The target is cytochrome c oxidase, subunit VIb.

Target sequence: MGWFSPSDDKTATKPTSADSIAPNRSQRVRCWEARDALFKCLDANSIIDSMKDKDLVTEKCGKEDVEFRKKCVASWVDYFKKRRVMEYKKEQMLKGLAKEGAVKMDVPLPPPKA

Starting minibinder sequence: QKFSVNTPEEIAFRVNEIVPIMIKKGKENELDPTSEEDKEAALAMAYQVMMEKYGDDLKNEKMMYALLMLIDAAFVREKAIVEAENQ

In silico complex, binder last:
């Protein structure tokens, strides 16, 4: 079964209520812009895990972090921060394998989509 | 398999429980499975649903990564189904 049912008469008007808690497209764009602004600031200050280095984040990137938490629902903030750390650790693992030379690629993870 | 076990089988079971929920939420939010922007929104929504159902288990980074990879694969499958139905 795809995103739409086989019969169009079952696809009523789209839900528009805030109780669905899903951001609309405009809210998502603003959330992602704020995410990108924070992550760019974290990169410039060599901060990888913003959840562990909270005092440093507040000091160096506090404005960006406040905007990110303001523009995105809390669970999405948590998701993006954790995904950033996961992608960094995956990249470091792949670099370690390449550094050992002709070791077989038994466990390379797919490249992250930016 | 009961508590705090991160076996591939337990991860697959939990993903299979979430996939129908995400398909329903995708329809409710009119997400286009052929859109990369909407795929990212679906992944974030999947994480939101998983936090509601499994909270503390997602603290394990391997569990989180495996679930996200499996949800991505399910989304690719849904994209293919939608594209076939549009023909």

All structures and binding outcomes here come from computation, and none has been measured.

Problem. What does I to F at position 23, in helix 1 of the starting binder, do?

Solution. Computed binding is about unchanged. I23 has no lasting contact with the target, whereas the larger F23 rests against target G2 and W3. The binder shifts, and its L31 and A42 also meet W3. These added contacts bring no clear benefit, so the starting design remains the parent, the best design so far and the basis for the next step.

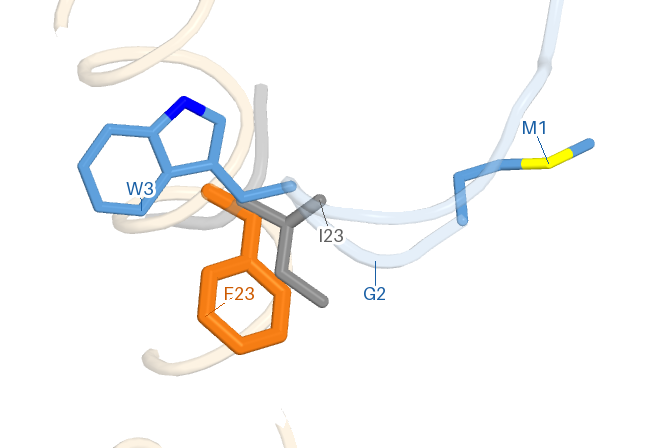
I to F at position 23 near target M1, G2 and W3, with the old binder overlaid on the new pose, the old side chain gray, the new one orange and target residues blue. The close-ups each come from a single predicted structure, whose polar contacts are dashed; the description keeps to bonds found in a majority of the models.

Problem. How does the parent respond to N to Y at position 29, also in helix 1?

Solution. Computed binding goes up sharply. N29 only grazes target A22, and Y29 has no stable partner, so direct contacts do not explain the gain. The benefit may come from the altered pose, in which binder M22 and K25 lie against target W3 and binder E30 against target R25. This design becomes the parent.

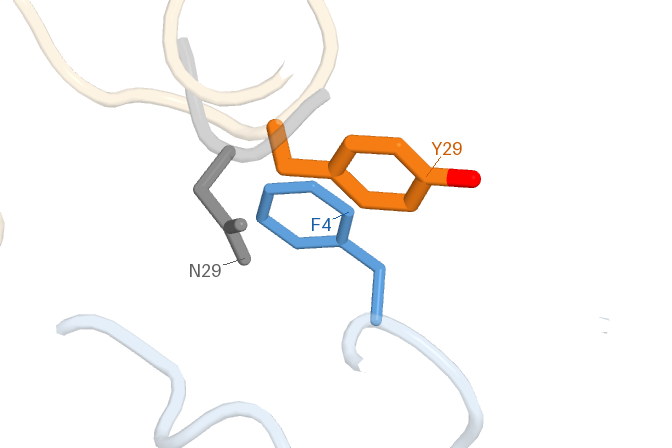
N to Y at position 29 near target F4, with the old binder overlaid on the new pose.

Problem. Helix 2 receives A to V at position 41 and A to L at position 44. What follows?

Solution. The predicted effect is strongly negative, and the parent stays. Binder A41 nestles against target R28, W32 and W76, while V41 loses W76. L44 keeps the alanine's partners, target W76 and Y79. The pose moves, suggesting that this aromatic surface leaves little room for added bulk, though neither mutation is tested alone.

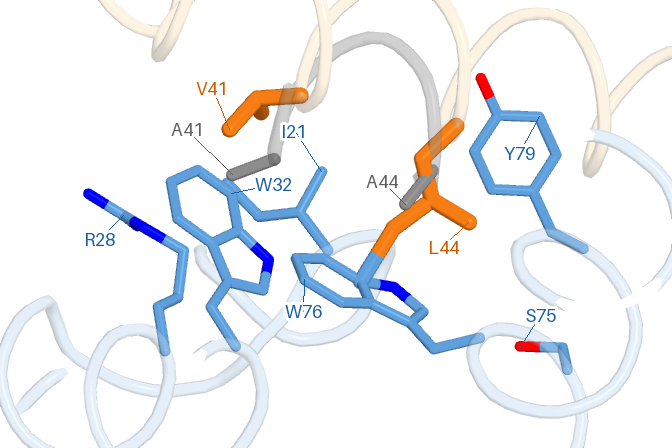
A to V at position 41 and A to L at position 44, with target R28, W32, W76 and Y79.

Problem. What comes of A to V at position 44, in helix 2, with L to F at position 68, in helix 3?

Solution. Computed binding goes down steeply, so neither is kept. V44 adds target F80 to its neighbours, and F68 trades target K82 for R83 while keeping Y79 and M86. As the binder moves, its E30 loses a salt bridge to target R25 and its A41 leaves target W76. Either larger side chain could be disturbing a close fit.

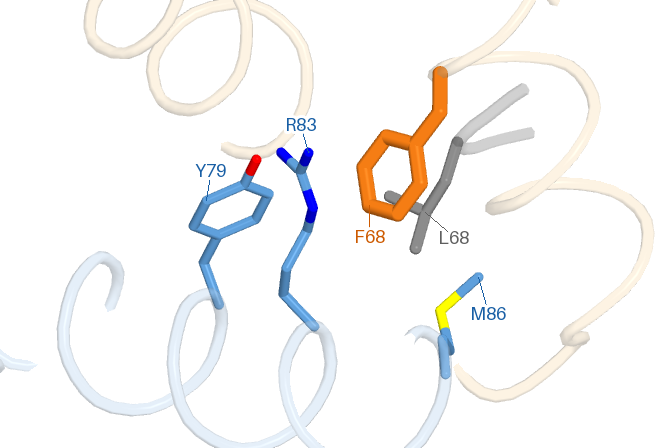
L to F at position 68 beside target Y79, R83 and M86, with the old binder overlaid on the new pose.

Problem. This step pairs E to W at position 30, in a loop, with E to G at position 40, in helix 2. How does it fare?

Solution. The predicted effect is very negative, and the parent stands. Binder E30 hydrogen-bonds through its backbone to target R25 and R28 and forms a salt bridge with R25; W30 lies against target K10 instead. G40 gives up the glutamate's hydrogen bond to target W32 and salt bridge to R35. Removing acids from this arginine-rich surface probably hurts, and glycine may also loosen the helix.

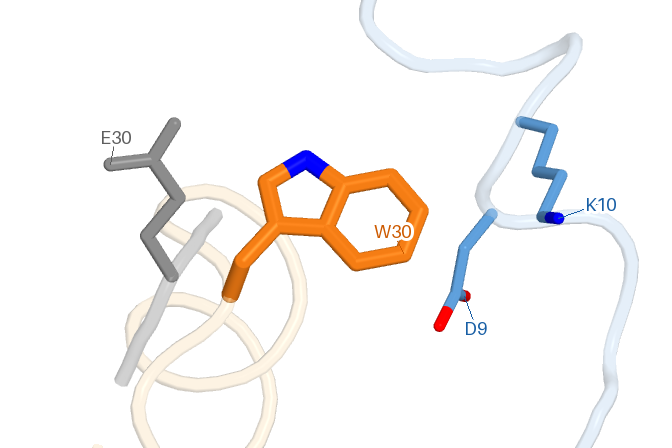
E to W at position 30 near target D9 and K10, with the old binder overlaid on the new pose.

Problem. What is the effect of Q to N at position 48, in helix 2, plus E to D at position 61, in helix 3?

Solution. Computed binding goes down, and both are dropped. Binder Q48 touches and hydrogen-bonds to target S75 and W76, but N48 keeps only the bond to S75. D61 loses the salt bridge to target K89 and merely brushes K52. Each mutation preserves the chemical group but removes a carbon, so shorter reach is a plausible cause.

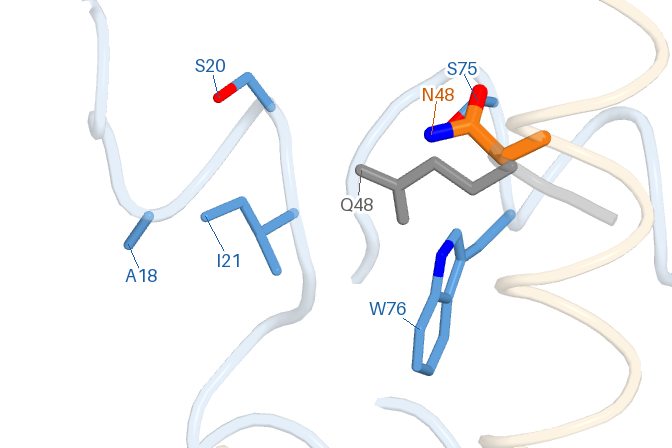
Q to N at position 48, with target S20, I21, S75 and W76.

Problem. What happens with L to I at position 31, in the loop after helix 1?

Solution. The predicted effect is neutral, leaving the parent in place. L31 leans on target W3, whereas I31 only skims target R25 and R28. Binder M22 and K25 also let go of W3, which suggests that those contacts contribute little.

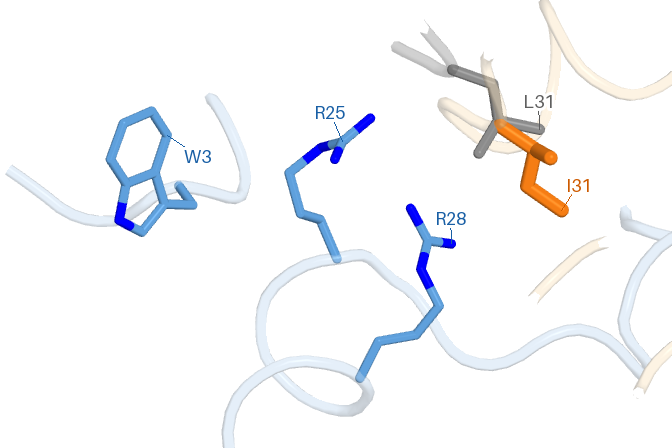
L to I at position 31, with target W3, R25 and R28.

Problem. Consider A to F at position 41 and E to V at position 52, both in helix 2. What results?

Solution. Computed binding goes down a long way, and the pair is discarded. F41 retains target R28 and W76 but loses W32, while position 52 has no regular partner before or after. The ring may push the binder out of place, since the pose changes and binder E30 loses its salt bridge to target R25.

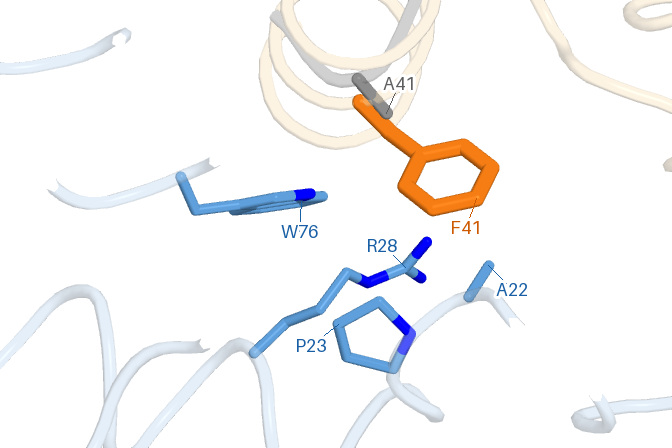
A to F at position 41 among target A22, P23, R28 and W76, with the old binder overlaid on the new pose.

Problem. How do D to T at position 32, in the loop, and D to L at position 38, in helix 2, affect the design?

Solution. Their predicted effect is negative, so the parent is retained. Binder D38 forms salt bridges with target R25 and R28, whereas L38 holds on to nothing. Position 32 goes from no lasting contact to a faint one with R25. The lost charge pairing seems the likelier cause.

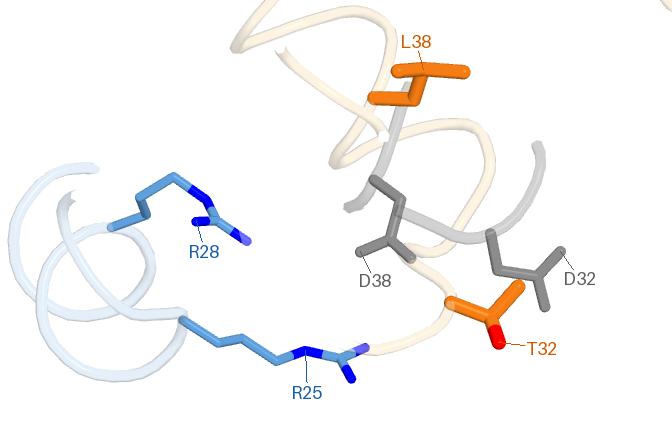
D to L at position 38 and D to T at position 32, with target R25 and R28.

Problem. Helix 2 takes E to M at position 37 and A to V at position 44. What is the outcome?

Solution. Computed binding goes down, and neither mutation carries forward. E37 touches target W32, and M37 extends to R28 and V29 as well. V44 still meets target W76 and Y79. The broader contact may fail to offset a lost negative charge or a branched valine, which suits helices less well than alanine.

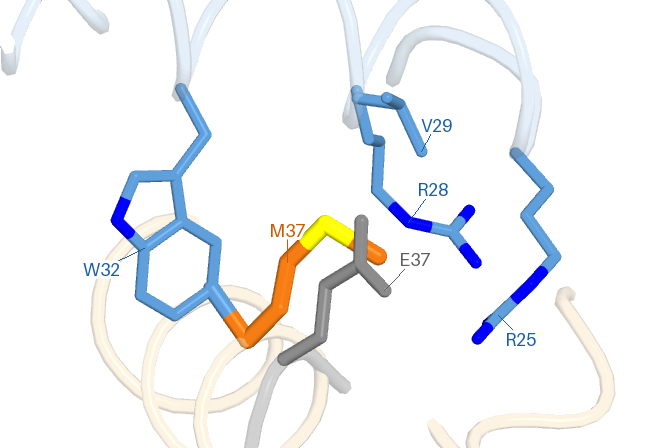
E to M at position 37, with target R25, R28, V29 and W32.

Problem. What do K to R at position 25, in helix 1, and A to W at position 41, in helix 2, do together?

Solution. The predicted effect is heavily negative, and the parent stays. Binder R25 loses the lysine's contact with target W3. W41 keeps the alanine's partners and adds target A22, P23 and C31, but binder E30 no longer pairs with target R25. As with valine and phenylalanine, bulk at position 41 may cost more than it supplies.

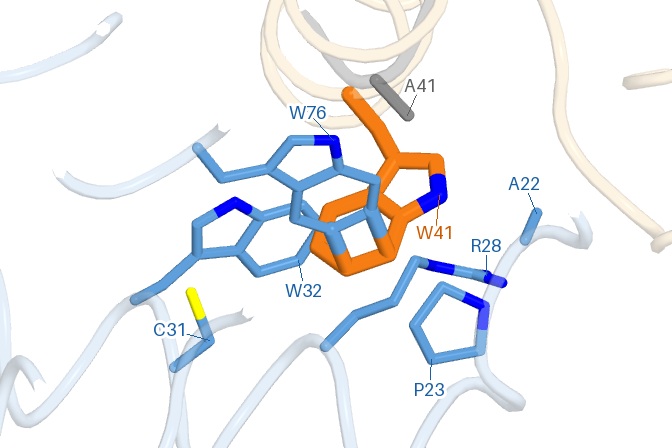
A to W at position 41 among target A22, P23, R28, C31, W32 and W76.

Problem. How does E to Q at position 30, in the loop, compare with the parent?

Solution. Computed binding goes down, so E30 is kept. The glutamate's salt bridge to target R25 and backbone hydrogen bonds to R25 and R28 all disappear as the pose changes. Glutamine is similar in size but neutral, so this lone mutation points to the value of the charge.

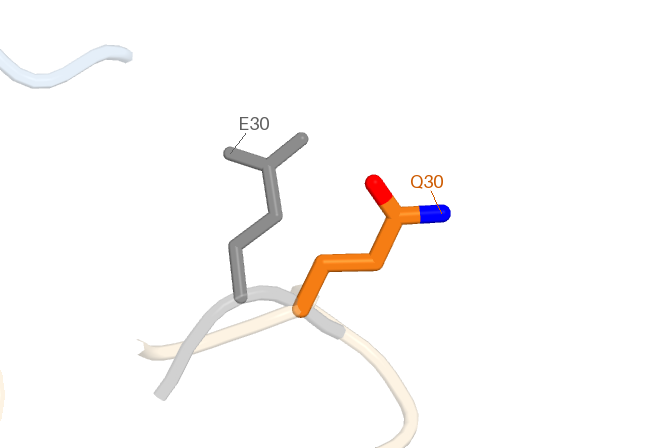
E to Q at position 30, with the old binder overlaid on the new pose.

Problem. What follows from A to Y at position 44 and Y to F at position 47, both in helix 2?

Solution. A large negative effect is predicted, and the parent is unchanged. Y44 reaches beyond target W76 and Y79 to I21 and S75. F47, lacking a hydroxyl, loses the hydrogen bond to target D78. The binder repositions and its E30 loses the salt bridge to target R25. Crowding at position 44, the missing hydroxyl or both could be responsible.

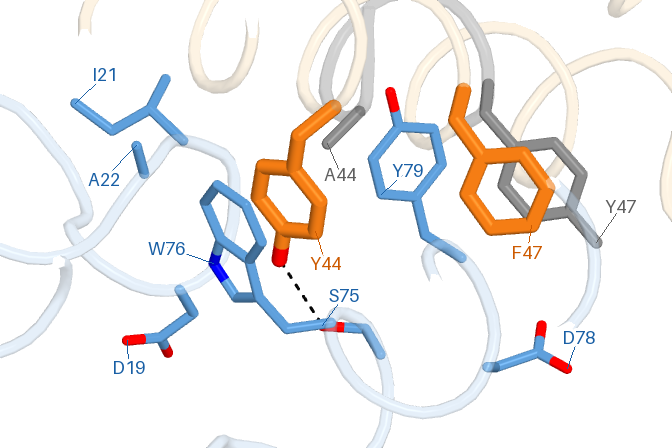
A to Y at position 44 and Y to F at position 47 near target I21, S75, W76, D78 and Y79, with the old binder overlaid on the new pose.

Problem. This step combines N to S at position 60, in a loop, with M to S at position 64, in helix 3. What happens?

Solution. Computed binding goes up, making this the new parent. Position 60 has no settled target contact either way, and S64 touches target K82 as M64 did. Elsewhere, binder Y29 gains a backbone hydrogen bond to target R28 and binder L43 meets target Y79, while binder E61 loses its salt bridge to target K89. These mixed changes offer no clear explanation.

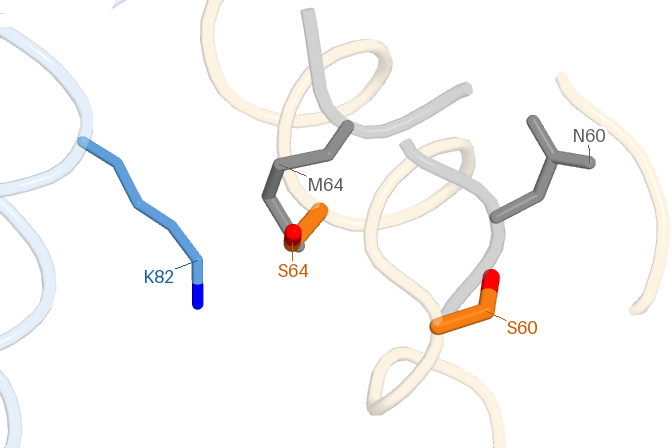
M to S at position 64 and N to S at position 60, with target K82.

Problem. What is the result of E to D at position 37 and E to D at position 40, both in helix 2?

Solution. The predicted effect is positive, and both join the parent. D37 stays against target W32. D40 preserves the salt bridge to target R35 and rests on W32 instead of F80. Binder Y29 gains a hydrogen bond to the backbone of target A22, although it and binder E30 lose their bonds to target R28. Shorter acids may fit around W32 more neatly while supplying the same charge.

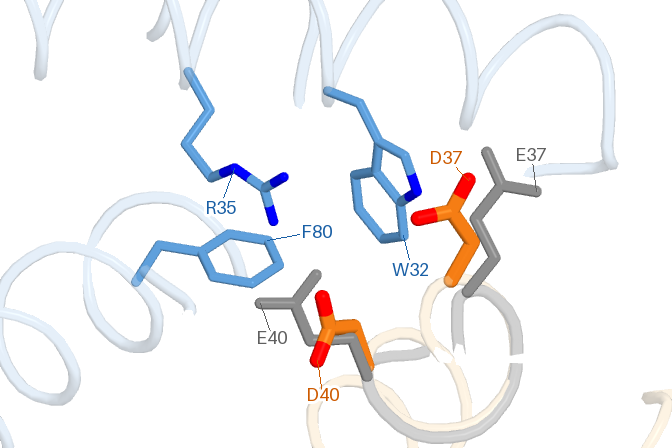
E to D at positions 37 and 40, with target W32, R35 and F80.

Problem. How does the design fare with K to L at position 25, in helix 1, and D to G at position 38, in helix 2?

Solution. Computed binding goes down, and both are set aside. In this parent, K25 hydrogen-bonds to the backbone of target S20, while L25 scarcely reaches target I21. G38 cannot make the aspartate's salt bridge to target R25. Either lost polar contact may matter, as may glycine's flexibility.

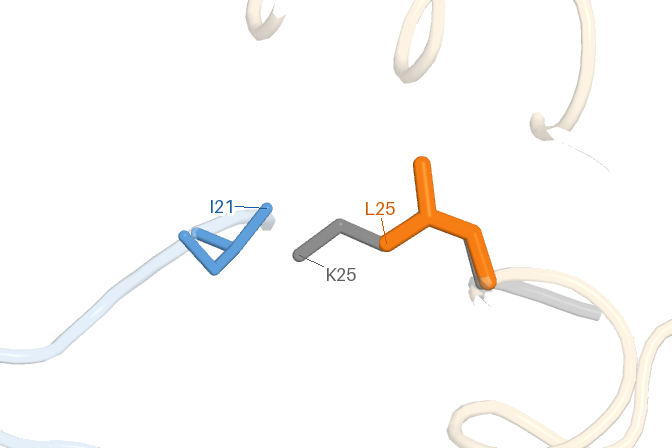
K to L at position 25 near target I21, with the old binder overlaid on the new pose.

Problem. What comes of E to P at position 36 and A to S at position 44, both in helix 2?

Solution. Computed binding stays about level, so the parent is kept. Neither E36 nor P36 engages the target consistently. S44 loses the alanine's contact with target Y79 but stays against W76 and adds a backbone hydrogen bond to it. Serine may be tolerated because it is small, unlike valine, leucine and tyrosine.

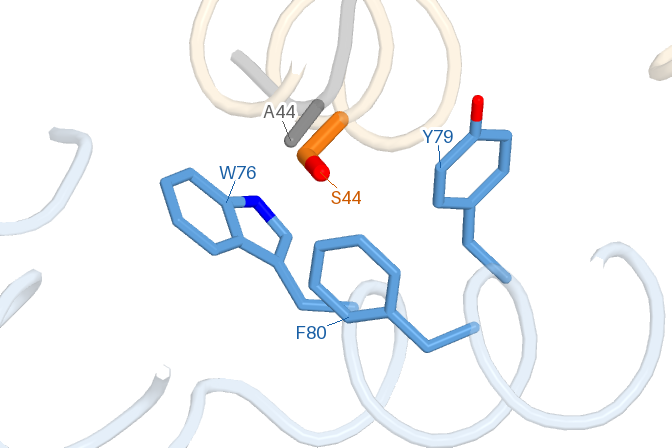
A to S at position 44, with target W76, Y79 and F80.

The best design overall carries N to Y at position 29, E to D at positions 37 and 40, N to S at position 60 and M to S at position 64. Its computed binding is far above that of the start, and its interface is predicted with confidence.

Final sequence: QKFSVNTPEEIAFRVNEIVPIMIKKGKEYELDPTSEDDKDAALAMAYQVMMEKYGDDLKSEKMSYALLMLIDAAFVREKAIVEAENQ

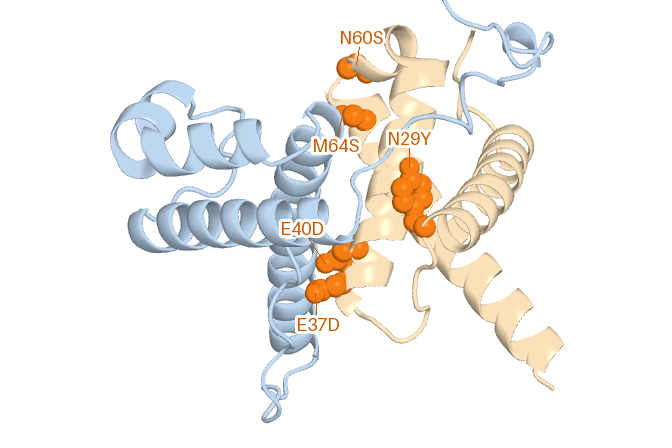
The final complex, with the target pale blue, the binder pale orange and side chains that differ from the start as orange spheres.

The predictions favor a binder whose helix 2 lies close against target W32, W76 and Y79, with small side chains at the centre: alanine at position 41, and alanine or serine at 44. Beside them, they favor acids at binder positions 30, 38 and 40, facing the target's R25, R28 and R35 patch, with aspartate preferred at 37 and 40 as a pair. Binder Y47 and Q48 supply hydrogen bonds to target D78 and W76, and binder Y65 and L68 cover the area around target K82 and M86. Tyrosine at binder position 29, which ends up against target A22, is strongly favored, and serines at 60 and 64 are favored together.

The changes to avoid, on mostly paired evidence, are added bulk at binder positions 41, 44 and perhaps 68, removal of the acids facing the arginines, and trimming of the polar side chains at 47 and 48. Extra contacts alone, including those with target W3, are not enough to raise predicted binding.